Researcher: The binder covers a patch of helices, strands and loops on a PAS domain S-box protein from Clostridia, where acidic side chains lie among leucines and a few basic residues. The target sequence is: MLYEKLDRGVVFQDAGERILAANPAAEKILGFDEEKLLGHTFGDLQLKSLKKESSIEDKENSILVTRIFNSQKGVDLWIKARWEPILRQGDGTPHAFCIFLEDITERKRIEQELKEKFLAVELEREI

The starting binder, an antibody Fv, is: VH: QVQLVQSGAEVKKPGSSVKVSCKASGYTFFPAYAHWVRQAPGQGLEWMGWIKLLTGTAQYNEKFKGRVTITADKSTSTAYMELSSLRSEDTAVYYCARNEAGSQYWGQGTTVTVSS VL: DIQMTQSPSSLSASVGDRVTITCKASQNIDRWVAWYQQKPGKAPKSLISSFGRLQSGVPSRFSGSGSGTDFTLTISSLQPEDFATYFCQQKNERPYTFGQGTKVEIK

Modeller: All structures and binding effects here are computed, not measured. H: and L: mark the binder's heavy and light chains, unprefixed residues belong to the target, and numbering is sequential along each chain. Each trial is compared with the baseline, the best design so far.

Researcher: Is histidine in place of H:Tyr33 favourable or unfavourable for binding?

Modeller: Unfavourable, by prediction. This CDR-H1 tyrosine hydrogen-bonds to Glu34 and rests against Glu34, Glu35 and Leu38. Histidine keeps the bond and the Leu38 contact, but the binder shifts, gaining some contacts and losing others. The smaller ring probably fills the site less well.

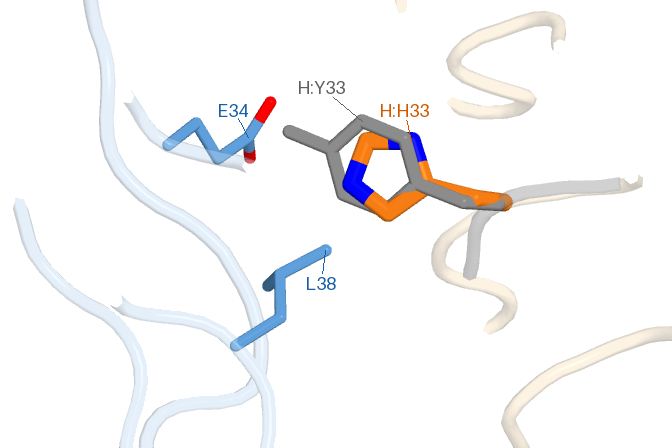
Histidine in place of H:Tyr33 near Glu34 and Leu38, with the old binder laid onto the new pose, the old side chain gray, the new one orange and target residues blue. Here and below, any dashes link polar atoms that lie close in one sampled model; the discussion ignores those that don't recur across predictions.

Researcher: True or false: leucine in place of H:Tyr33, serine in place of H:Thr55 and methionine in place of L:Tyr96 together strengthen binding.

Modeller: False; predicted binding is essentially unchanged, so the baseline stays. Leucine lies against Glu35 and Leu38 without the Glu34 hydrogen bond. In a shifted pose, the serine meets Glu4 and H:Lys52 gains a salt bridge to Glu27, which may compensate.

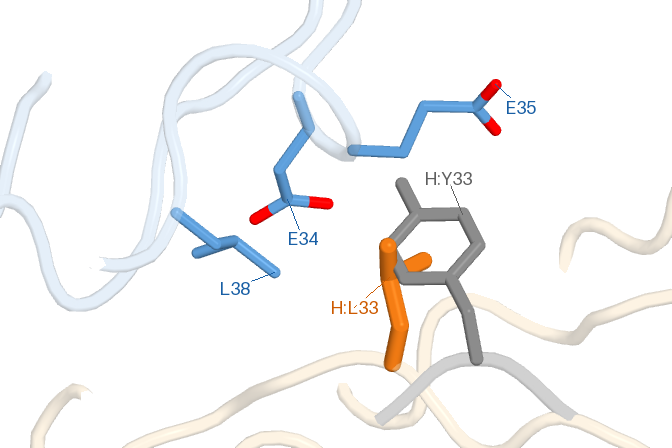
Leucine in place of H:Tyr33, with Glu34, Glu35 and Leu38.

Researcher: Explain briefly how leucine in place of L:Trp32, with lysine in place of L:Arg94, changes binding.

Modeller: The pair erodes predicted binding. The CDR-L1 tryptophan spans Phe32, Lys36, His40 and Leu45, while the CDR-L3 arginine forms a salt bridge with Asp33. The variant cannot be placed reliably, and either mutation could be responsible.

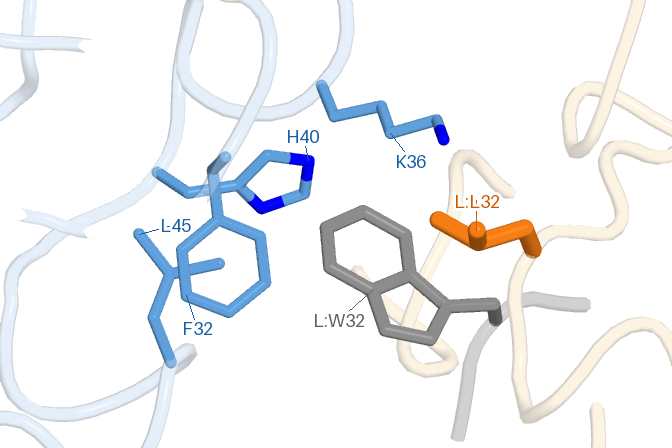
Leucine in place of L:Trp32, with Phe32, Lys36, His40 and Leu45.

Researcher: Is it an upgrade to put threonine in place of H:Ala58, serine in place of L:Trp32 and isoleucine in place of L:Arg53?

Modeller: No, a large predicted downgrade, with no dependable pose. Serine lacks the tryptophan's broad surface, and isoleucine cannot reproduce the arginine's salt bridge to Asp44 or hydrogen bond to the Gly39 backbone. H:Ala58 has no stable contact, so the light-chain mutations seem the likelier causes.

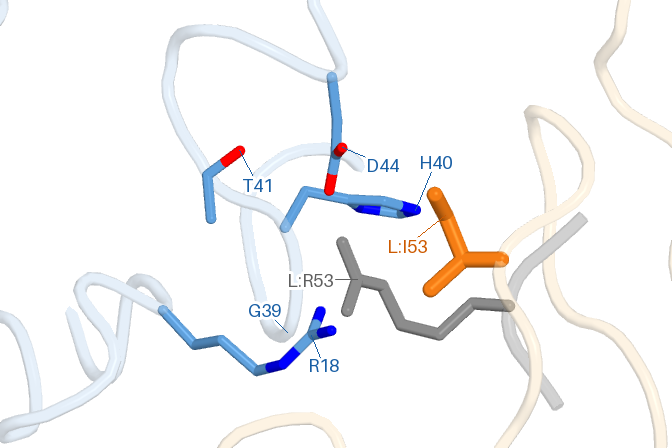
Isoleucine in place of L:Arg53, with Arg18, Gly39 and Asp44.

Researcher: In what direction, if any, would asparagine in place of H:Tyr33 move binding?

Modeller: Sharply downward, in the prediction. No trustworthy pose emerges. Asparagine can form hydrogen bonds, but is probably too short and polar to replace the ring against Glu35 and Leu38.

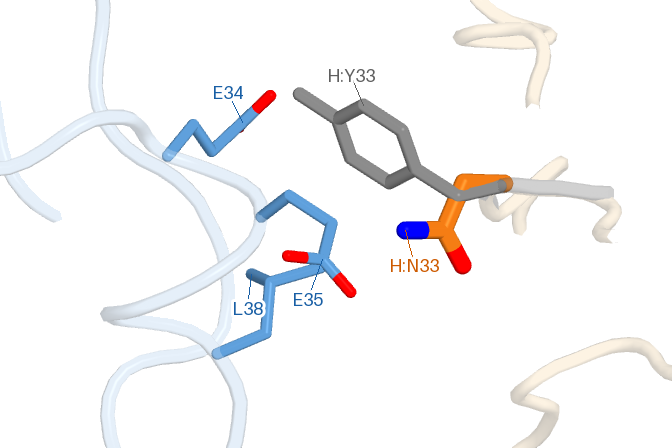
Asparagine in place of H:Tyr33, laid onto the earlier pose beside Glu34, Glu35 and Leu38.

Researcher: Would glutamate in place of H:Tyr33 hurt the binder's grip?

Modeller: Yes, it is expected to weaken binding greatly. Its placement is uncertain, but it would bring a negative charge to where tyrosine touches Glu34 and Glu35, making repulsion plausible.

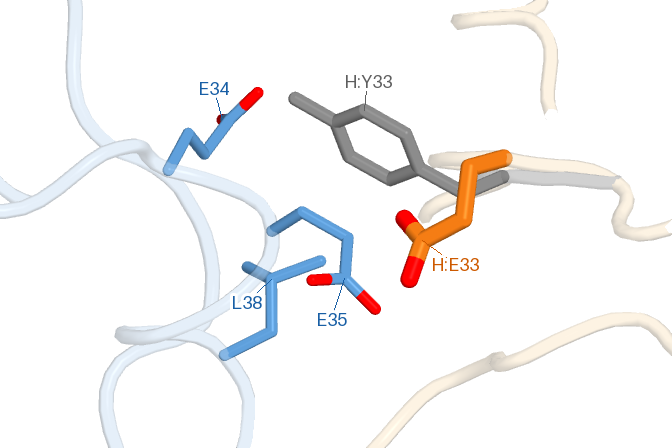
Glutamate in place of H:Tyr33, laid onto the earlier pose beside Glu34, Glu35 and Leu38.

Researcher: Is tryptophan in place of H:Tyr33 favourable or unfavourable?

Modeller: Strongly unfavourable, as modelled, and the pose is unresolved. Tryptophan is bulkier and lacks tyrosine's hydroxyl, so it may fit poorly against Glu34, Glu35 and Leu38. An aromatic ring alone seems insufficient.

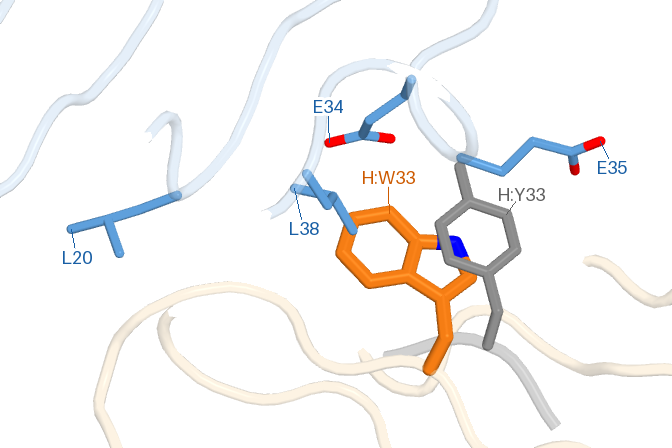
Tryptophan in place of H:Tyr33, with Leu20, Glu34, Glu35 and Leu38.

Researcher: True or false: glycine in place of H:Lys52 strengthens binding.

Modeller: False; predicted binding gets far weaker. This CDR-H2 lysine forms salt bridges with Glu4 and Glu34. Glycine removes the charge and may loosen the loop, which could explain why the variant finds no convincing pose.

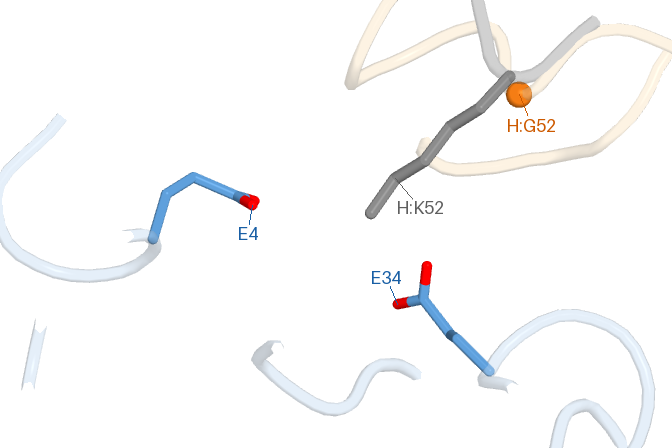
Glycine in place of H:Lys52, laid onto the earlier pose beside Glu4 and Glu34.

Researcher: How does isoleucine in place of H:Phe30, with tyrosine in place of L:Asn92, change binding?

Modeller: The pair boosts predicted binding, and both mutations enter the baseline. The phenylalanine lies against Phe12, Leu20 and Ala21, whereas isoleucine has no lasting contact. Tyrosine keeps the asparagine's backbone hydrogen bond to Lys36. These contacts do not explain the gain, and neither mutation can be credited alone.

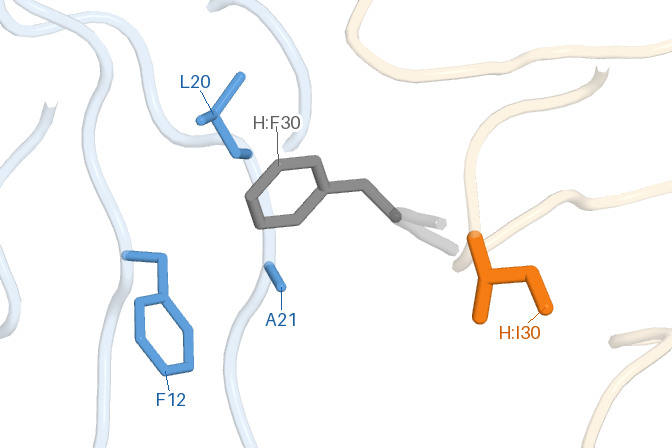
Isoleucine in place of H:Phe30, with Phe12, Leu20 and Ala21.

Researcher: Is alanine in place of H:Pro31 an upgrade?

Modeller: Yes, a predicted upgrade, and it joins the baseline. Alanine keeps the contacts with Ala21 and Leu38 while giving up Glu34. H:Ile30 now reaches Tyr3, and L:Arg53 no longer sits close to the like-charged Arg18. Removing proline's constraint may let CDR-H1 settle better.

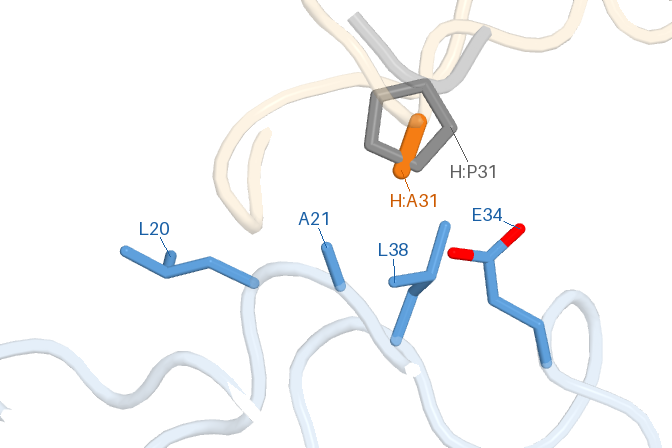
Alanine in place of H:Pro31, with Leu20, Ala21, Glu34 and Leu38.

Researcher: Which way, if any, would isoleucine in place of H:Ala101 move binding?

Modeller: Downward, as computed. This CDR-H3 alanine only grazes Arg18 and Leu20. Isoleucine makes fuller contact with Leu20, but H:Ile30 loses Tyr3, so the added bulk may disturb the fit elsewhere.

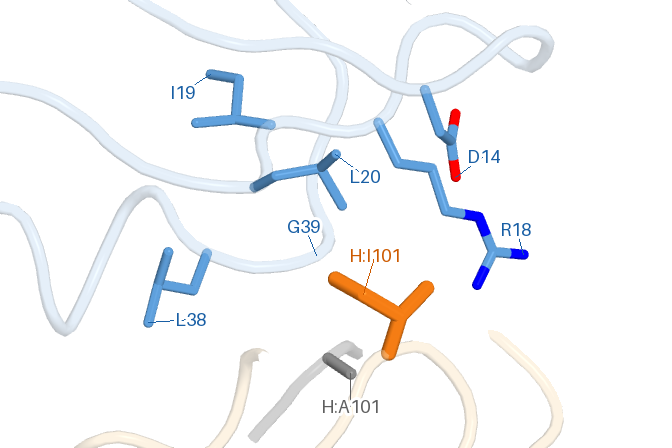
Isoleucine in place of H:Ala101 near Arg18, Leu20 and Leu38, with the old binder laid onto the new pose.

Researcher: Would serine in place of H:Gly102 hurt the grip?

Modeller: No, predicted binding holds steady, and the baseline keeps glycine. The glycine's backbone hydrogen bond to Arg18 gives way to faint contact with Arg18 and Gly39, and L:Arg53 approaches Arg18 again. That bond appears dispensable.

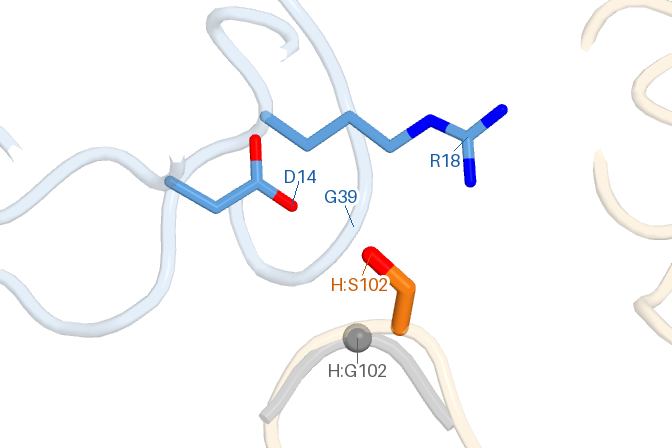
Serine in place of H:Gly102, with Asp14, Arg18 and Gly39.

Researcher: Is glutamine in place of L:Phe51 favourable or unfavourable?

Modeller: Unfavourable, in the prediction. The CDR-L2 phenylalanine leans on Asp44, while glutamine sits against His40. L:Lys91 gains a backbone hydrogen bond to Lys36, but that apparently does not make up for the ring's packing.

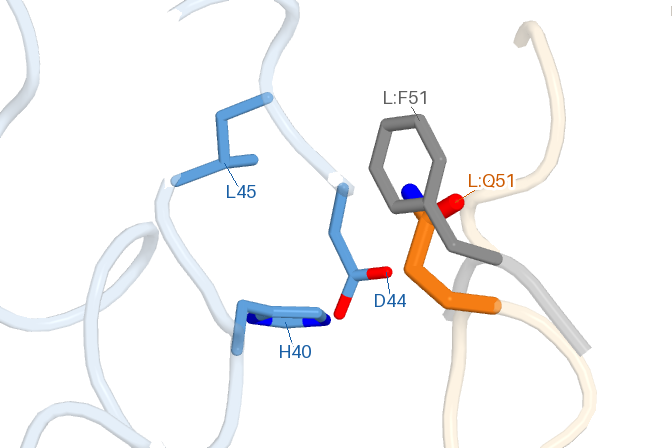
Glutamine in place of L:Phe51, with His40, Asp44 and Leu45.

Researcher: True or false: glutamate in place of H:Ala101 strengthens binding.

Modeller: False; modelled binding gets weaker. Glutamate merely brushes Leu20, H:Phe29 loses Leu20, H:Ile30 loses Tyr3, and L:Arg53 nears Arg18. Since isoleucine also does worse here, size may matter more than charge.

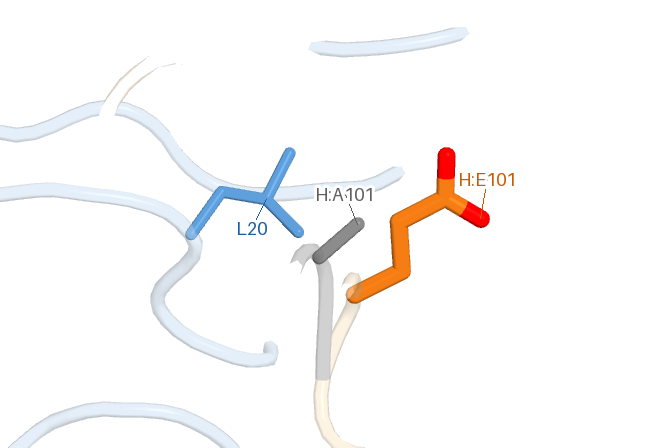
Glutamate in place of H:Ala101, with Leu20.

Researcher: How does aspartate in place of L:Tyr96 change binding?

Modeller: It leaves predicted binding about as is, and is not carried forward. The CDR-L3 tyrosine touches and hydrogen-bonds to Glu35; aspartate makes no consistent contact. H:His35 and H:Asn99 gain hydrogen bonds to Glu35, perhaps covering the loss.

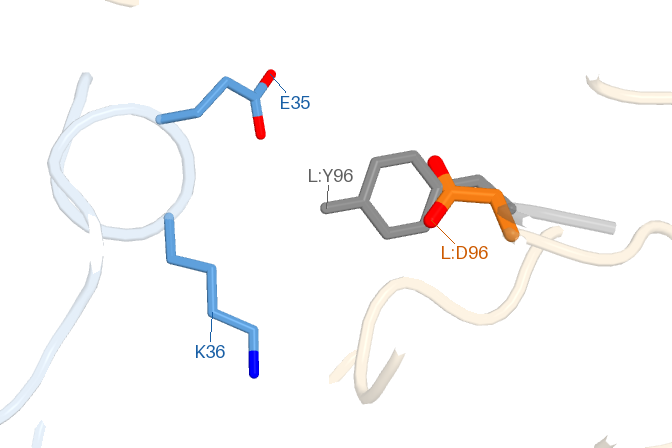
Aspartate in place of L:Tyr96, with Glu35 and Lys36.

Researcher: Is valine in place of H:Phe29, with isoleucine in place of H:Ala31, an upgrade?

Modeller: No, a large computed downgrade. Valine loses the phenylalanine's contact with Leu20. Where alanine nestles against Ala21 and Leu38, isoleucine only skims Leu20 and Ala21, and H:Ile30 leaves Tyr3. CDR-H1 seems to lose its seating, though the two effects cannot be separated.

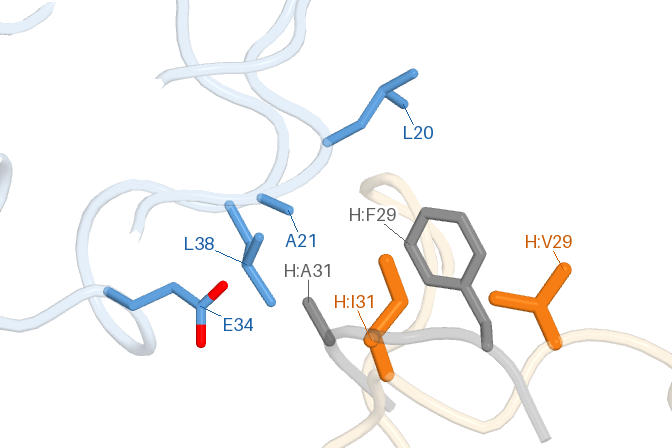
Isoleucine in place of H:Ala31 and valine in place of H:Phe29, with Leu20, Ala21, Glu34 and Leu38.

Researcher: In what direction, if any, would arginine in place of H:Thr57, leucine in place of H:Gly102 and lysine in place of L:Arg31 move binding?

Modeller: Upward, by prediction, and all three enter the baseline. Arginine forms a salt bridge with Glu27, where threonine has no stable contact. Leucine trades glycine's backbone hydrogen bond for packing against Arg18 and Leu20. H:Ala101 settles onto Leu20 and Leu38, although H:Phe29 leaves Leu20. Neither L:Arg31 nor its replacement steadily engages the target, so the heavy-chain mutations are the likelier contributors, but none is isolated.

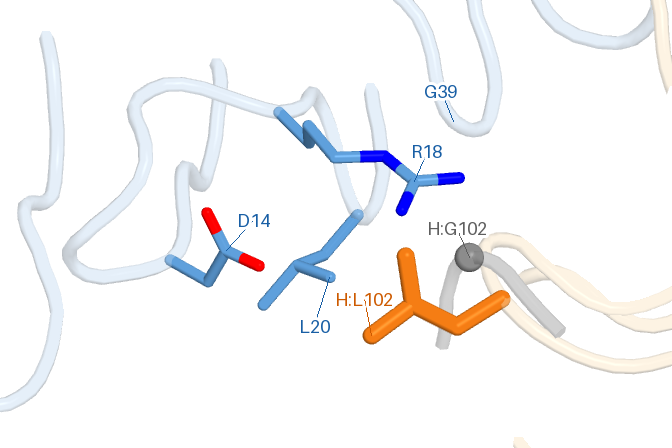
Leucine in place of H:Gly102, with Asp14, Arg18, Leu20 and Gly39.

Researcher: Which design is best overall?

Modeller: The one carrying H:Ile30, H:Ala31, H:Arg57, H:Leu102, L:Lys31 and L:Tyr92. Its interface is modelled with confidence, and it is predicted to bind far better than the start. Its sequence is: VH: QVQLVQSGAEVKKPGSSVKVSCKASGYTFIAAYAHWVRQAPGQGLEWMGWIKLLTGRAQYNEKFKGRVTITADKSTSTAYMELSSLRSEDTAVYYCARNEALSQYWGQGTTVTVSS VL: DIQMTQSPSSLSASVGDRVTITCKASQNIDKWVAWYQQKPGKAPKSLISSFGRLQSGVPSRFSGSGSGTDFTLTISSLQPEDFATYFCQQKYERPYTFGQGTKVEIK

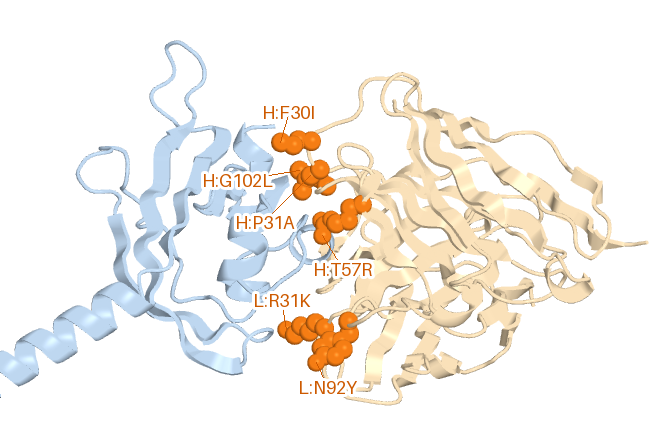
The whole final complex, with the target pale blue, the binder pale orange and side chains that differ from the start as orange spheres.

Researcher: What does this target want from a binder?

Modeller: The predictions favour positive side chains facing its acidic residues: H:Lys52 at Glu4 and Glu34, H:Arg57 at Glu27, L:Arg94 at Asp33 and L:Arg53 at Asp44. The evidence is clearest for H:Lys52, the only one changed alone.

They favour H:Tyr33 against Glu34, Glu35 and Leu38, with leucine tolerated there alongside other mutations. On the light chain, the aromatic L:Trp32 and L:Phe51 cover Lys36, His40, Asp44 and Leu45, while L:Tyr96 looks replaceable. Around Leu20, Ala21 and Leu38, the preferred arrangement is small residues, H:Ala31 and H:Ala101, with the larger nonpolar H:Leu102 nearby.

The predictions argue against histidine and especially asparagine, glutamate or tryptophan in place of H:Tyr33. They also disfavour removing H:Lys52, giving up the rings of L:Trp32 or L:Phe51, and enlarging H:Ala101, even when the larger side chain gains a contact of its own.